# Antibody variants against ribosome-binding factor A

The surface this antibody Fv covers on ribosome-binding factor A from Planctomycetota is made of the N-terminal helix, the end of a later helix and two neighbouring loops. It is rich in arginine, with aspartates and a few hydrophobic side chains in between. Every structure and binding effect described here is computed, not measured.

Target: MSSRRLLKAAEAIREVVANAIVTEVRDPRVRDVTVIGVEVSPDMREAKVKVSVMGDETQKNLSLRGLQNSAGFLQSKIANRMDTRYTPKLRFEVDRGQENAMTVSEILARIQQEKEGATDDRDQNDSGEDATPHSND

Starting design: VH: EVQLVQSGAEVKKPGESLKISCKGSGYDIINSAIGWVRQMPGKGLEWMGLIRLVSSDTEYSPSFQGQVTISADKSITTAYLQWSSLKASDTAMYYCARENVDDPQTIDSWGQGTLVTVSS VL: DIVMTQTPLSSPVTLGQPASISCRSSQSLESEIDGNALSWLQQRPGQPPRLLIYEGTNRFSGVPDRFSGSGAGTDFTLKISRVEAEDVGVYYCMQSKKEPITFGGGTKVEIK

Co-folded model of the target and the binder:
Amino acid sequence: MSSRRLLKAAEAIREVVANAIVTEVRDPRVRDVTVIGVEVSPDMREAKVKVSVMGDETQKNLSLRGLQNSAGFLQSKIANRMDTRYTPKLRFEVDRGQENAMTVSEILARIQQEKEGATDDRDQNDSGEDATPHSND
Amino acid sequence: EVQLVQSGAEVKKPGESLKISCKGSGYDIINSAIGWVRQMPGKGLEWMGLIRLVSSDTEYSPSFQGQVTISADKSITTAYLQWSSLKASDTAMYYCARENVDDPQTIDSWGQGTLVTVSS
Amino acid sequence: DIVMTQTPLSSPVTLGQPASISCRSSQSLESEIDGNALSWLQQRPGQPPRLLIYEGTNRFSGVPDRFSGSGAGTDFTLKISRVEAEDVGVYYCMQSKKEPITFGGGTKVEIK
């Protein structure tokens, strides 16, 4: 459970970064980015900013690079807002929840296609792993 | 509960080197900063600087920058204060103190002190 | 550096009577994250300092409720509602808003 101080810091960082991404960051790679959470380390030296990015893995990587390129600017805005002895260094991460949902949808569509194609493949639920759907020409 | 145990009293001559220690123990000590505070005879408290045990980052008061070296061995949760060449004006009580970075965010634990006497 | 000015320098008090110590900082100690970064320390004769009050008003664990802190921004007060013999010592305010950490000059509390 995060302390009172860490929770306040996380909320302040979330507010500053979310607003700056919309209103002030000019890097064109930073598109359709939503801040979904901030986690501050116990020593207040690092803050992980979790983001949601619309698009495929290429767009996610581009947006992450754009956010990293903007880190100095975002860092200065955080420092001004927090007014503490030390300002956490920002690190950006992409949330993988949307990616997982798409993968499940793709697997279900493939299973449906395989059953309609008269090829019976019973491997889809074998070990709880979802990584090896069968696909026949 | 955090506890800080300092090395024993020292009697030295001007020009000699000295390294004193502060061993921390207790819950979450590794995420703490250890600060050093000087109290000259009959005087108040002066913050000298700190070291963060996880990162080994140090900060010094401008008054002590270049006068002492603060270091740590995080494998044994021990901080050090070191002089390369003592002066008679270094005679004082030296405290280490845990700077809690969480709750409460302040100096919340103090060592017993190390008396350093420097005389010809 | 934030200058901490503490008054009085000496506070002789009769047992069981109140004592009040004032601390003024040269800059506001408030922040959104940490509240008022002002602490009060007690140093009994021959002992290291110990924390009494943090964030201006919060009593540290194990500190008797006769100690209370008040104030905000630049002006802070430590009160001892009924001074006991064990309260003899020097009291310091300390700011932790900005480095270097700085202390008030101390107030000696003694029984008269």

Binder residues carry H: or L: for the heavy or light chain, and target residues have no prefix. Numbering is sequential along each chain.

## Candidate 1: H:V101Y

H:Val101, in CDR-H3, rests against Asp43 and hydrogen-bonds to Arg5 through its backbone. With tyrosine here, predicted binding is about the same, so the start remains the working design. Tyrosine keeps both interactions, but its ring finds no additional steady partner.

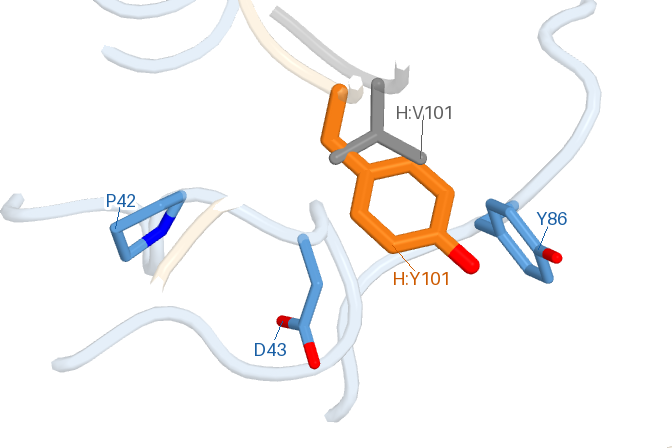
H:V101Y near Pro42, Asp43 and Tyr86, with the old side chain gray, the new one orange and target residues blue. Dashes in these pictures mark polar contacts in a single prediction; the text follows the consensus of the predictions, so the two can differ.

## Candidate 2: H:V101D + L:S96N + L:E99D

H:Val101 contacts Asp43 and Arg5, while in CDR-L3, L:Ser96 grazes Arg85 and L:Glu99 forms a salt bridge with it. Predicted binding hardly moves. H:Asp101 keeps the backbone bond and L:Asp99 the salt bridge, though both lose packing, and L:Asn96 stays marginal. The retained polar links may be enough, or opposing effects may cancel.

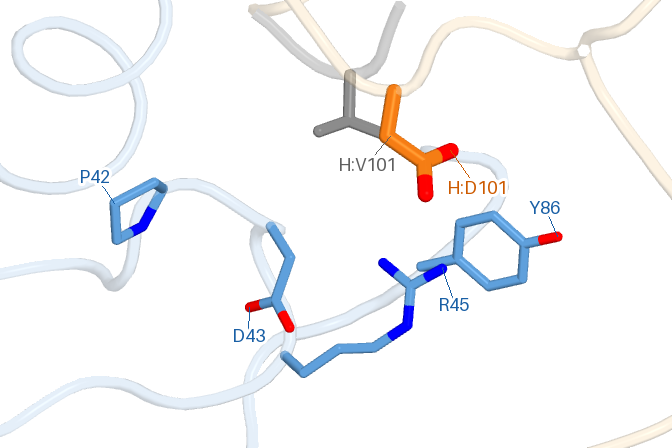
H:V101D with Pro42, Asp43, Arg45 and Tyr86.

## Candidate 3: H:Q105N + L:S31N + L:E99N

H:Gln105 in CDR-H3 lies against Arg5, L:Ser31 in CDR-L1 just reaches Met82 and Asp83, and L:Glu99 pairs with Arg85. Predicted binding is stronger, and all three substitutions enter the working design.

H:Asn105 stays on Arg5. L:Asn31 settles against Asp83 and hydrogen-bonds to its backbone, while L:Asn99 trades the salt bridge for hydrogen bonds to Arg85 and Tyr86. H:Asp103 also gains contact with Arg4 and Arg5. The added hydrogen bonds plausibly help, but no single substitution can take the credit.

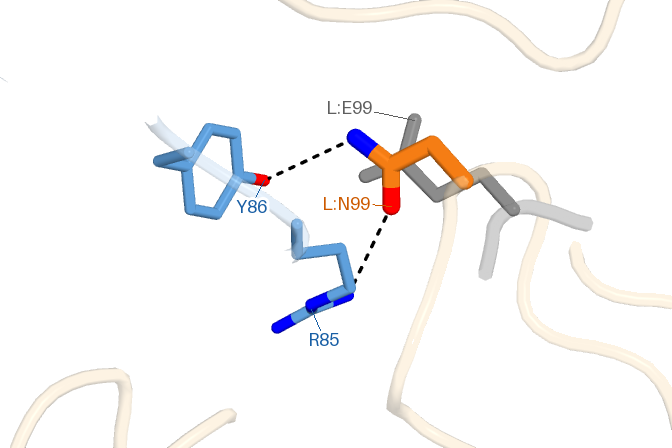
L:E99N beside Arg85 and Tyr86.

## Candidate 4: H:D103E + L:K98H

H:Asp103 in CDR-H3 lies along Ser3, Arg4 and Arg5 and pairs with Arg4. L:Lys98 in CDR-L3 pairs with Asp83. The result is no real change in predicted binding. H:Glu103 has no lasting contact and L:His98 hydrogen-bonds to Asp83, which suggests that neither original salt bridge is essential.

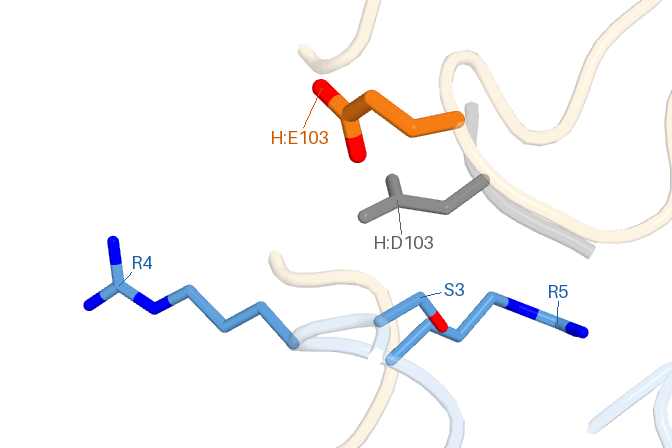
H:D103E with Ser3, Arg4 and Arg5.

## Candidate 5: H:D103P + L:D34N

These substitutions replace the carboxylates that pair with Arg4 (H:Asp103) and Arg5 (L:Asp34, in CDR-L1). Predicted binding is far weaker. The complex cannot be modelled reliably, so there are no new contacts to read. Lost charge opposite the basic helix is one possible cause, and proline may also distort CDR-H3.

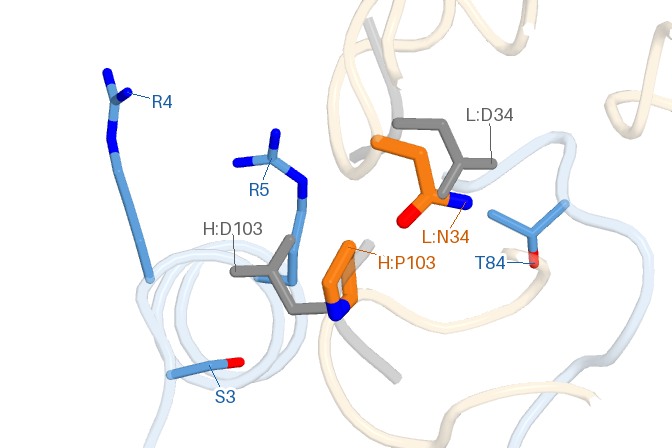
H:D103P + L:D34N with Ser3, Arg4, Arg5 and Thr84.

## Candidate 6: H:D102K + L:S96N

H:Asp102 in CDR-H3 hydrogen-bonds to Ser3, makes a backbone bond to Arg5 and touches Leu6. L:Ser96 only skims Arg85. This pair makes predicted binding stronger and is carried forward.

H:Lys102 lies across Ser3, Leu6 and Pro42, probably using its long aliphatic stem. H:Asn31 gains Pro42 and Asp43, and H:Val101 gains Met44, although H:Asp103 loses its bridge to Arg4. Better coverage of the Pro42 loop may contribute. L:Asn96 still makes little contact.

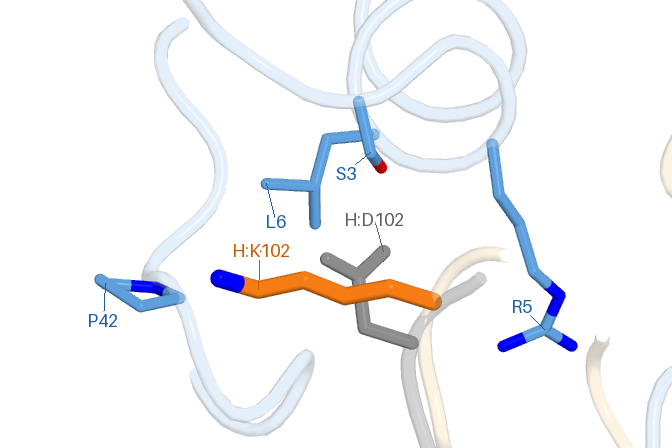
H:D102K among Ser3, Arg5, Leu6 and Pro42.

## Candidate 7: L:D34G

L:Asp34 sits against Arg5 and forms a salt bridge with it. Glycine leaves predicted binding much weaker. It scarcely reaches Arg5, and L:Asn31 loses its hold on Asp83. The charge pair probably anchors CDR-L1, and glycine's flexibility may loosen the loop further.

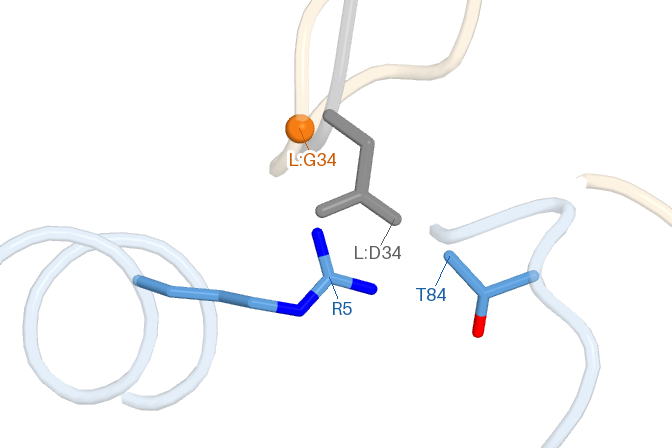
L:D34G near Arg5 and Thr84.

## Candidate 8: H:N31T + H:V101F + H:K102D

H:Asn31 in CDR-H1 touches Pro42 and Asp43, H:Val101 rests on Asp43 and Met44, and H:Lys102 spans Ser3, Leu6 and Pro42. Predicted binding comes out level with the working design. H:Thr31 keeps only Pro42, H:Phe101 meets Tyr86, and H:Asp102 exchanges the lysine's packing for a hydrogen bond to Ser3. Gains and losses may balance.

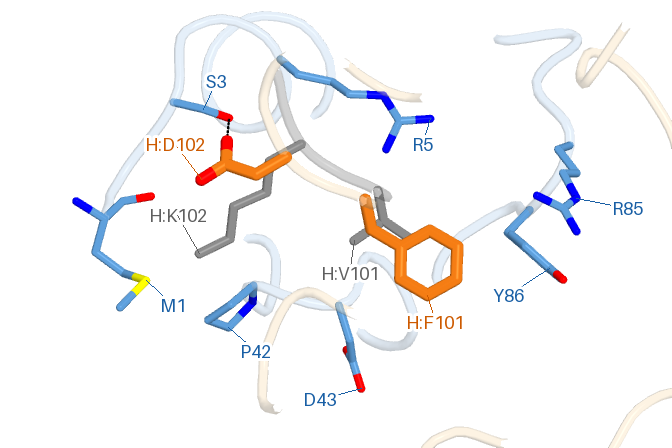
H:V101F + H:K102D with target residues including Ser3, Arg5, Pro42, Asp43 and Tyr86.

## Candidate 9: L:N96S

L:Asn96, at the fringe of Arg85, reverts to serine. Predicted binding is weaker, so the asparagine contributes in this background. Serine's contact is just as faint, and direct interactions do not explain the difference. An indirect effect on loop positioning is possible, since H:Asn31 loses Asp43 and H:Val101 loses Met44.

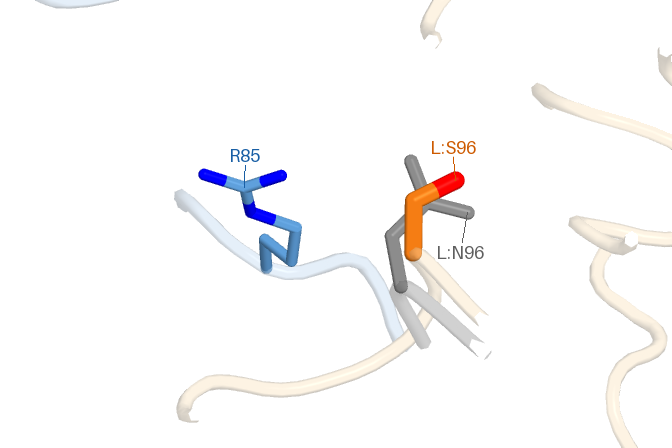
L:N96S beside Arg85.

## Candidate 10: H:E99L + H:V101I

H:Glu99 in CDR-H3 forms a salt bridge with Arg85, and H:Val101 leans on Asp43 and Met44. Together the substitutions give weaker predicted binding. H:Leu99 has no stable partner, and H:Ile101 retains only the backbone bond to Arg5. Either the missing charge or the missing packing could be responsible, even though H:Glu59 now pairs with Arg85.

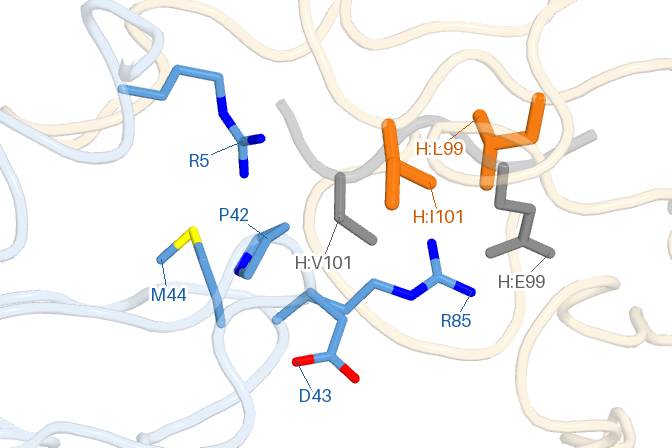
H:E99L + H:V101I with Arg5, Pro42, Asp43, Met44 and Arg85.

## Candidate 11: L:N31Y

L:Asn31 fits against Asp83 and hydrogen-bonds to its backbone. With tyrosine, predicted binding is far weaker. The ring lies on Thr84 instead, and the hydrogen bond is gone. A short amide seems to match the distance to this backbone, whereas tyrosine is probably too bulky.

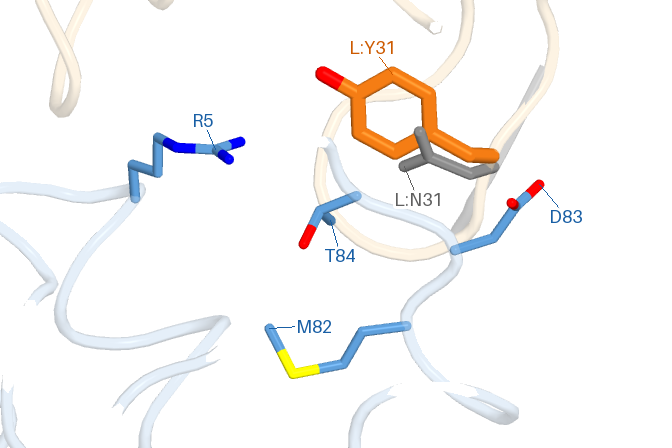
L:N31Y with Arg5, Met82, Asp83 and Thr84, the old binder laid onto the new pose.

## Candidate 12: H:E59S + L:D34L

H:Glu59 in CDR-H2 touches Tyr86, and L:Asp34 pairs with Arg5. Here predicted binding is weaker. H:Ser59 makes no steady contact, L:Leu34 rests on Thr84, and H:Val101 loses its backbone bond to Arg5. H:Asp103 picks up a salt bridge with Arg5, which may be why the penalty is smaller than with L:D34G.

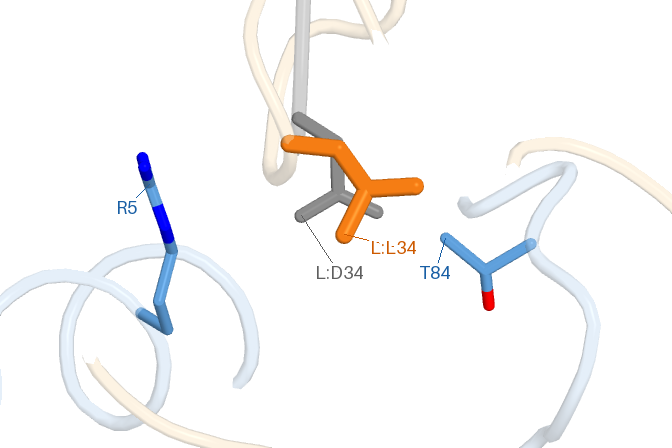
L:D34L near Arg5 and Thr84.

## Candidate 13: H:V54A

H:Val54 in CDR-H2 only brushes Asp43. Trimming it leaves predicted binding essentially unchanged. Alanine is equally peripheral and no other contacts shift, so this side chain appears to carry little of the interface.

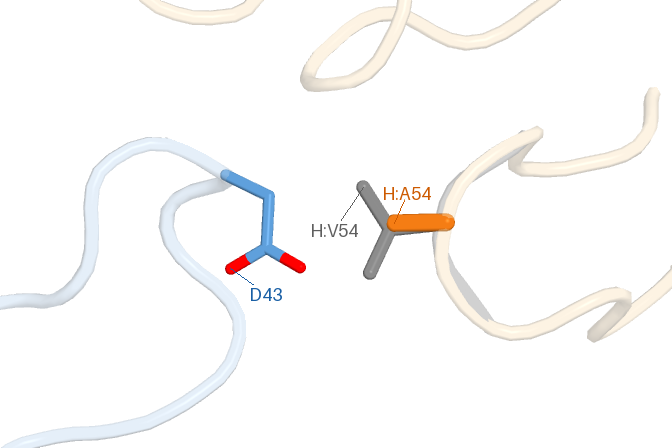
H:V54A beside Asp43.

## Candidate 14: H:K102T + L:I33W + L:K97R

H:Lys102 covers Ser3, Leu6 and Pro42, and L:Ile33 in CDR-L1 nestles among Lys8, Met82 and Thr84. L:Lys97 in CDR-L3 pairs with Asp83 and shares a main-chain hydrogen bond with Arg85. Predicted binding turns out much weaker.

L:Trp33 spreads further, reaching Ala9, Ala12, Met44 and Arg81 as well. However, H:Thr102 keeps only Pro42, L:Arg97 keeps the salt bridge but loses the bond to Arg85, and H:Asn31 leaves the Pro42 loop. The indole may wedge other contacts apart, though its effect is not isolated. More contact at one residue need not improve the whole interface.

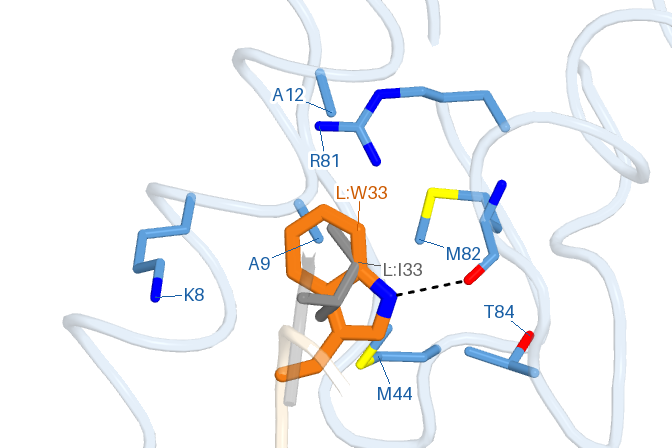
L:I33W among Lys8, Ala9, Ala12, Met44, Arg81, Met82 and Thr84.

## Candidate 15: H:N31D + H:E59A

H:Asn31 lies on Pro42 and Asp43, and H:Glu59 on Tyr86. Replacing both makes predicted binding weaker. Neither new residue holds a steady contact. Asp43 may repel H:Asp31, and alanine is probably too short to reach Tyr86.

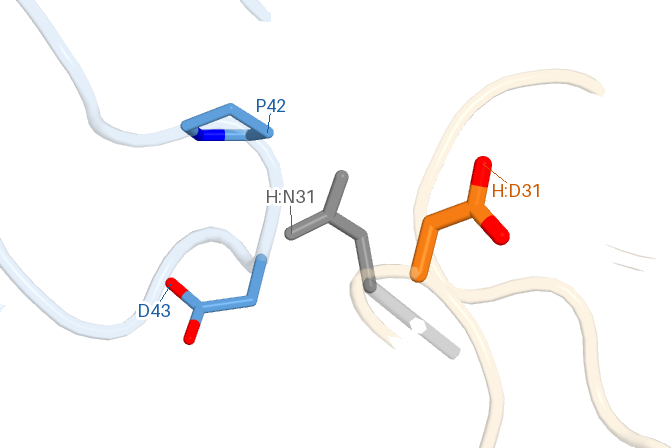
H:N31D near Pro42 and Asp43.

## Candidate 16: H:V101F

H:Val101 contacts Asp43 and Met44, with its backbone bonded to Arg5. Predicted binding is stronger with phenylalanine, which joins the working design.

H:Phe101 keeps Arg5 and Asp43 and exchanges Met44 for Tyr86. New salt bridges link H:Arg52 to Asp43 and H:Glu59 to Arg45. Aromatic packing on Tyr86 is a likely contributor, and the other two substitutions in candidate 8 apparently offset the benefit. Tyrosine in candidate 1 did not gain this contact, perhaps because of its hydroxyl or the different binder residues around it.

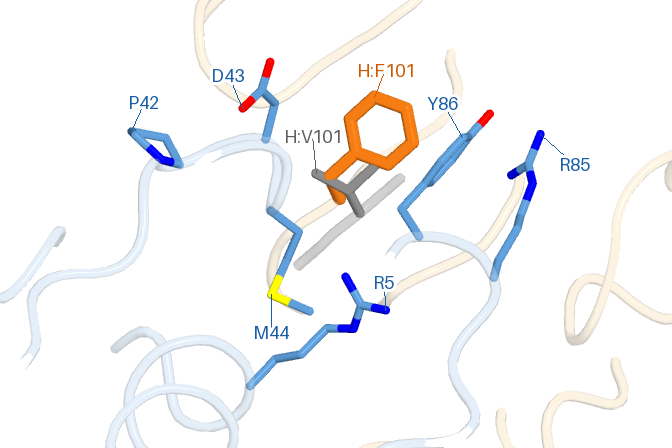
H:V101F with Arg5, Pro42, Asp43, Met44, Arg85 and Tyr86.

## The resulting design

Candidate 16 is the best of the series, with far stronger predicted binding than the start. It carries H:V101F + H:D102K + H:Q105N + L:S31N + L:S96N + L:E99N.

Final design: VH: EVQLVQSGAEVKKPGESLKISCKGSGYDIINSAIGWVRQMPGKGLEWMGLIRLVSSDTEYSPSFQGQVTISADKSITTAYLQWSSLKASDTAMYYCARENFKDPNTIDSWGQGTLVTVSS VL: DIVMTQTPLSSPVTLGQPASISCRSSQSLENEIDGNALSWLQQRPGQPPRLLIYEGTNRFSGVPDRFSGSGAGTDFTLKISRVEAEDVGVYYCMQNKKNPITFGGGTKVEIK

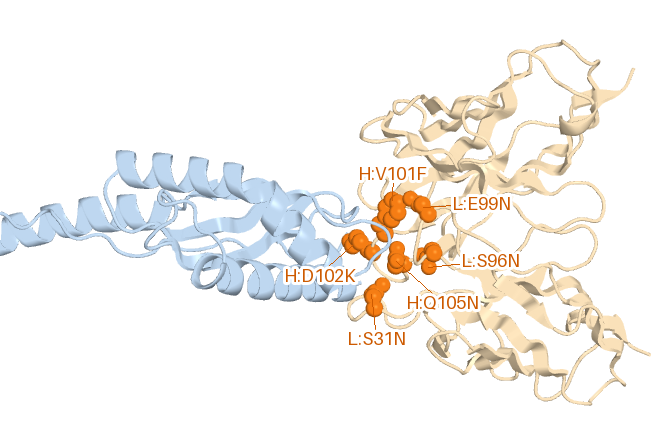
The whole final complex, with the target pale blue, the binder pale orange and side chains that differ from the start as orange spheres.

## What this target wants from a binder

The predictions most clearly favor two short polar side chains in CDR-L1: L:Asp34 to pair with Arg5, and L:Asn31 to hydrogen-bond to the Asp83 backbone. They also favor L:Asn96, despite its slight contact, and H:Phe101 against Asp43 and Tyr86.

Other preferences rest on combined substitutions and are less certain. Around Asp83, Arg85 and Tyr86, the favored set is L:Lys97, H:Glu99, L:Asn99 and H:Glu59, a mix of charged and amide side chains. Packing comes from medium-sized L:Ile33 near Met82, long H:Lys102 across Leu6 and Pro42, and neutral H:Asn31 at Pro42.

The predictions argue against removing the charge of L:Asp34 or putting a large ring in place of L:Asn31. More tentatively, they disfavor tryptophan for L:Ile33, proline for H:Asp103, an acid for H:Asn31, a hydrophobe for H:Glu99 and shortening H:Glu59. Although the surface is rich in arginine, two of the accepted candidates remove an acid, so where a negative charge sits appears to matter more than how many the binder has.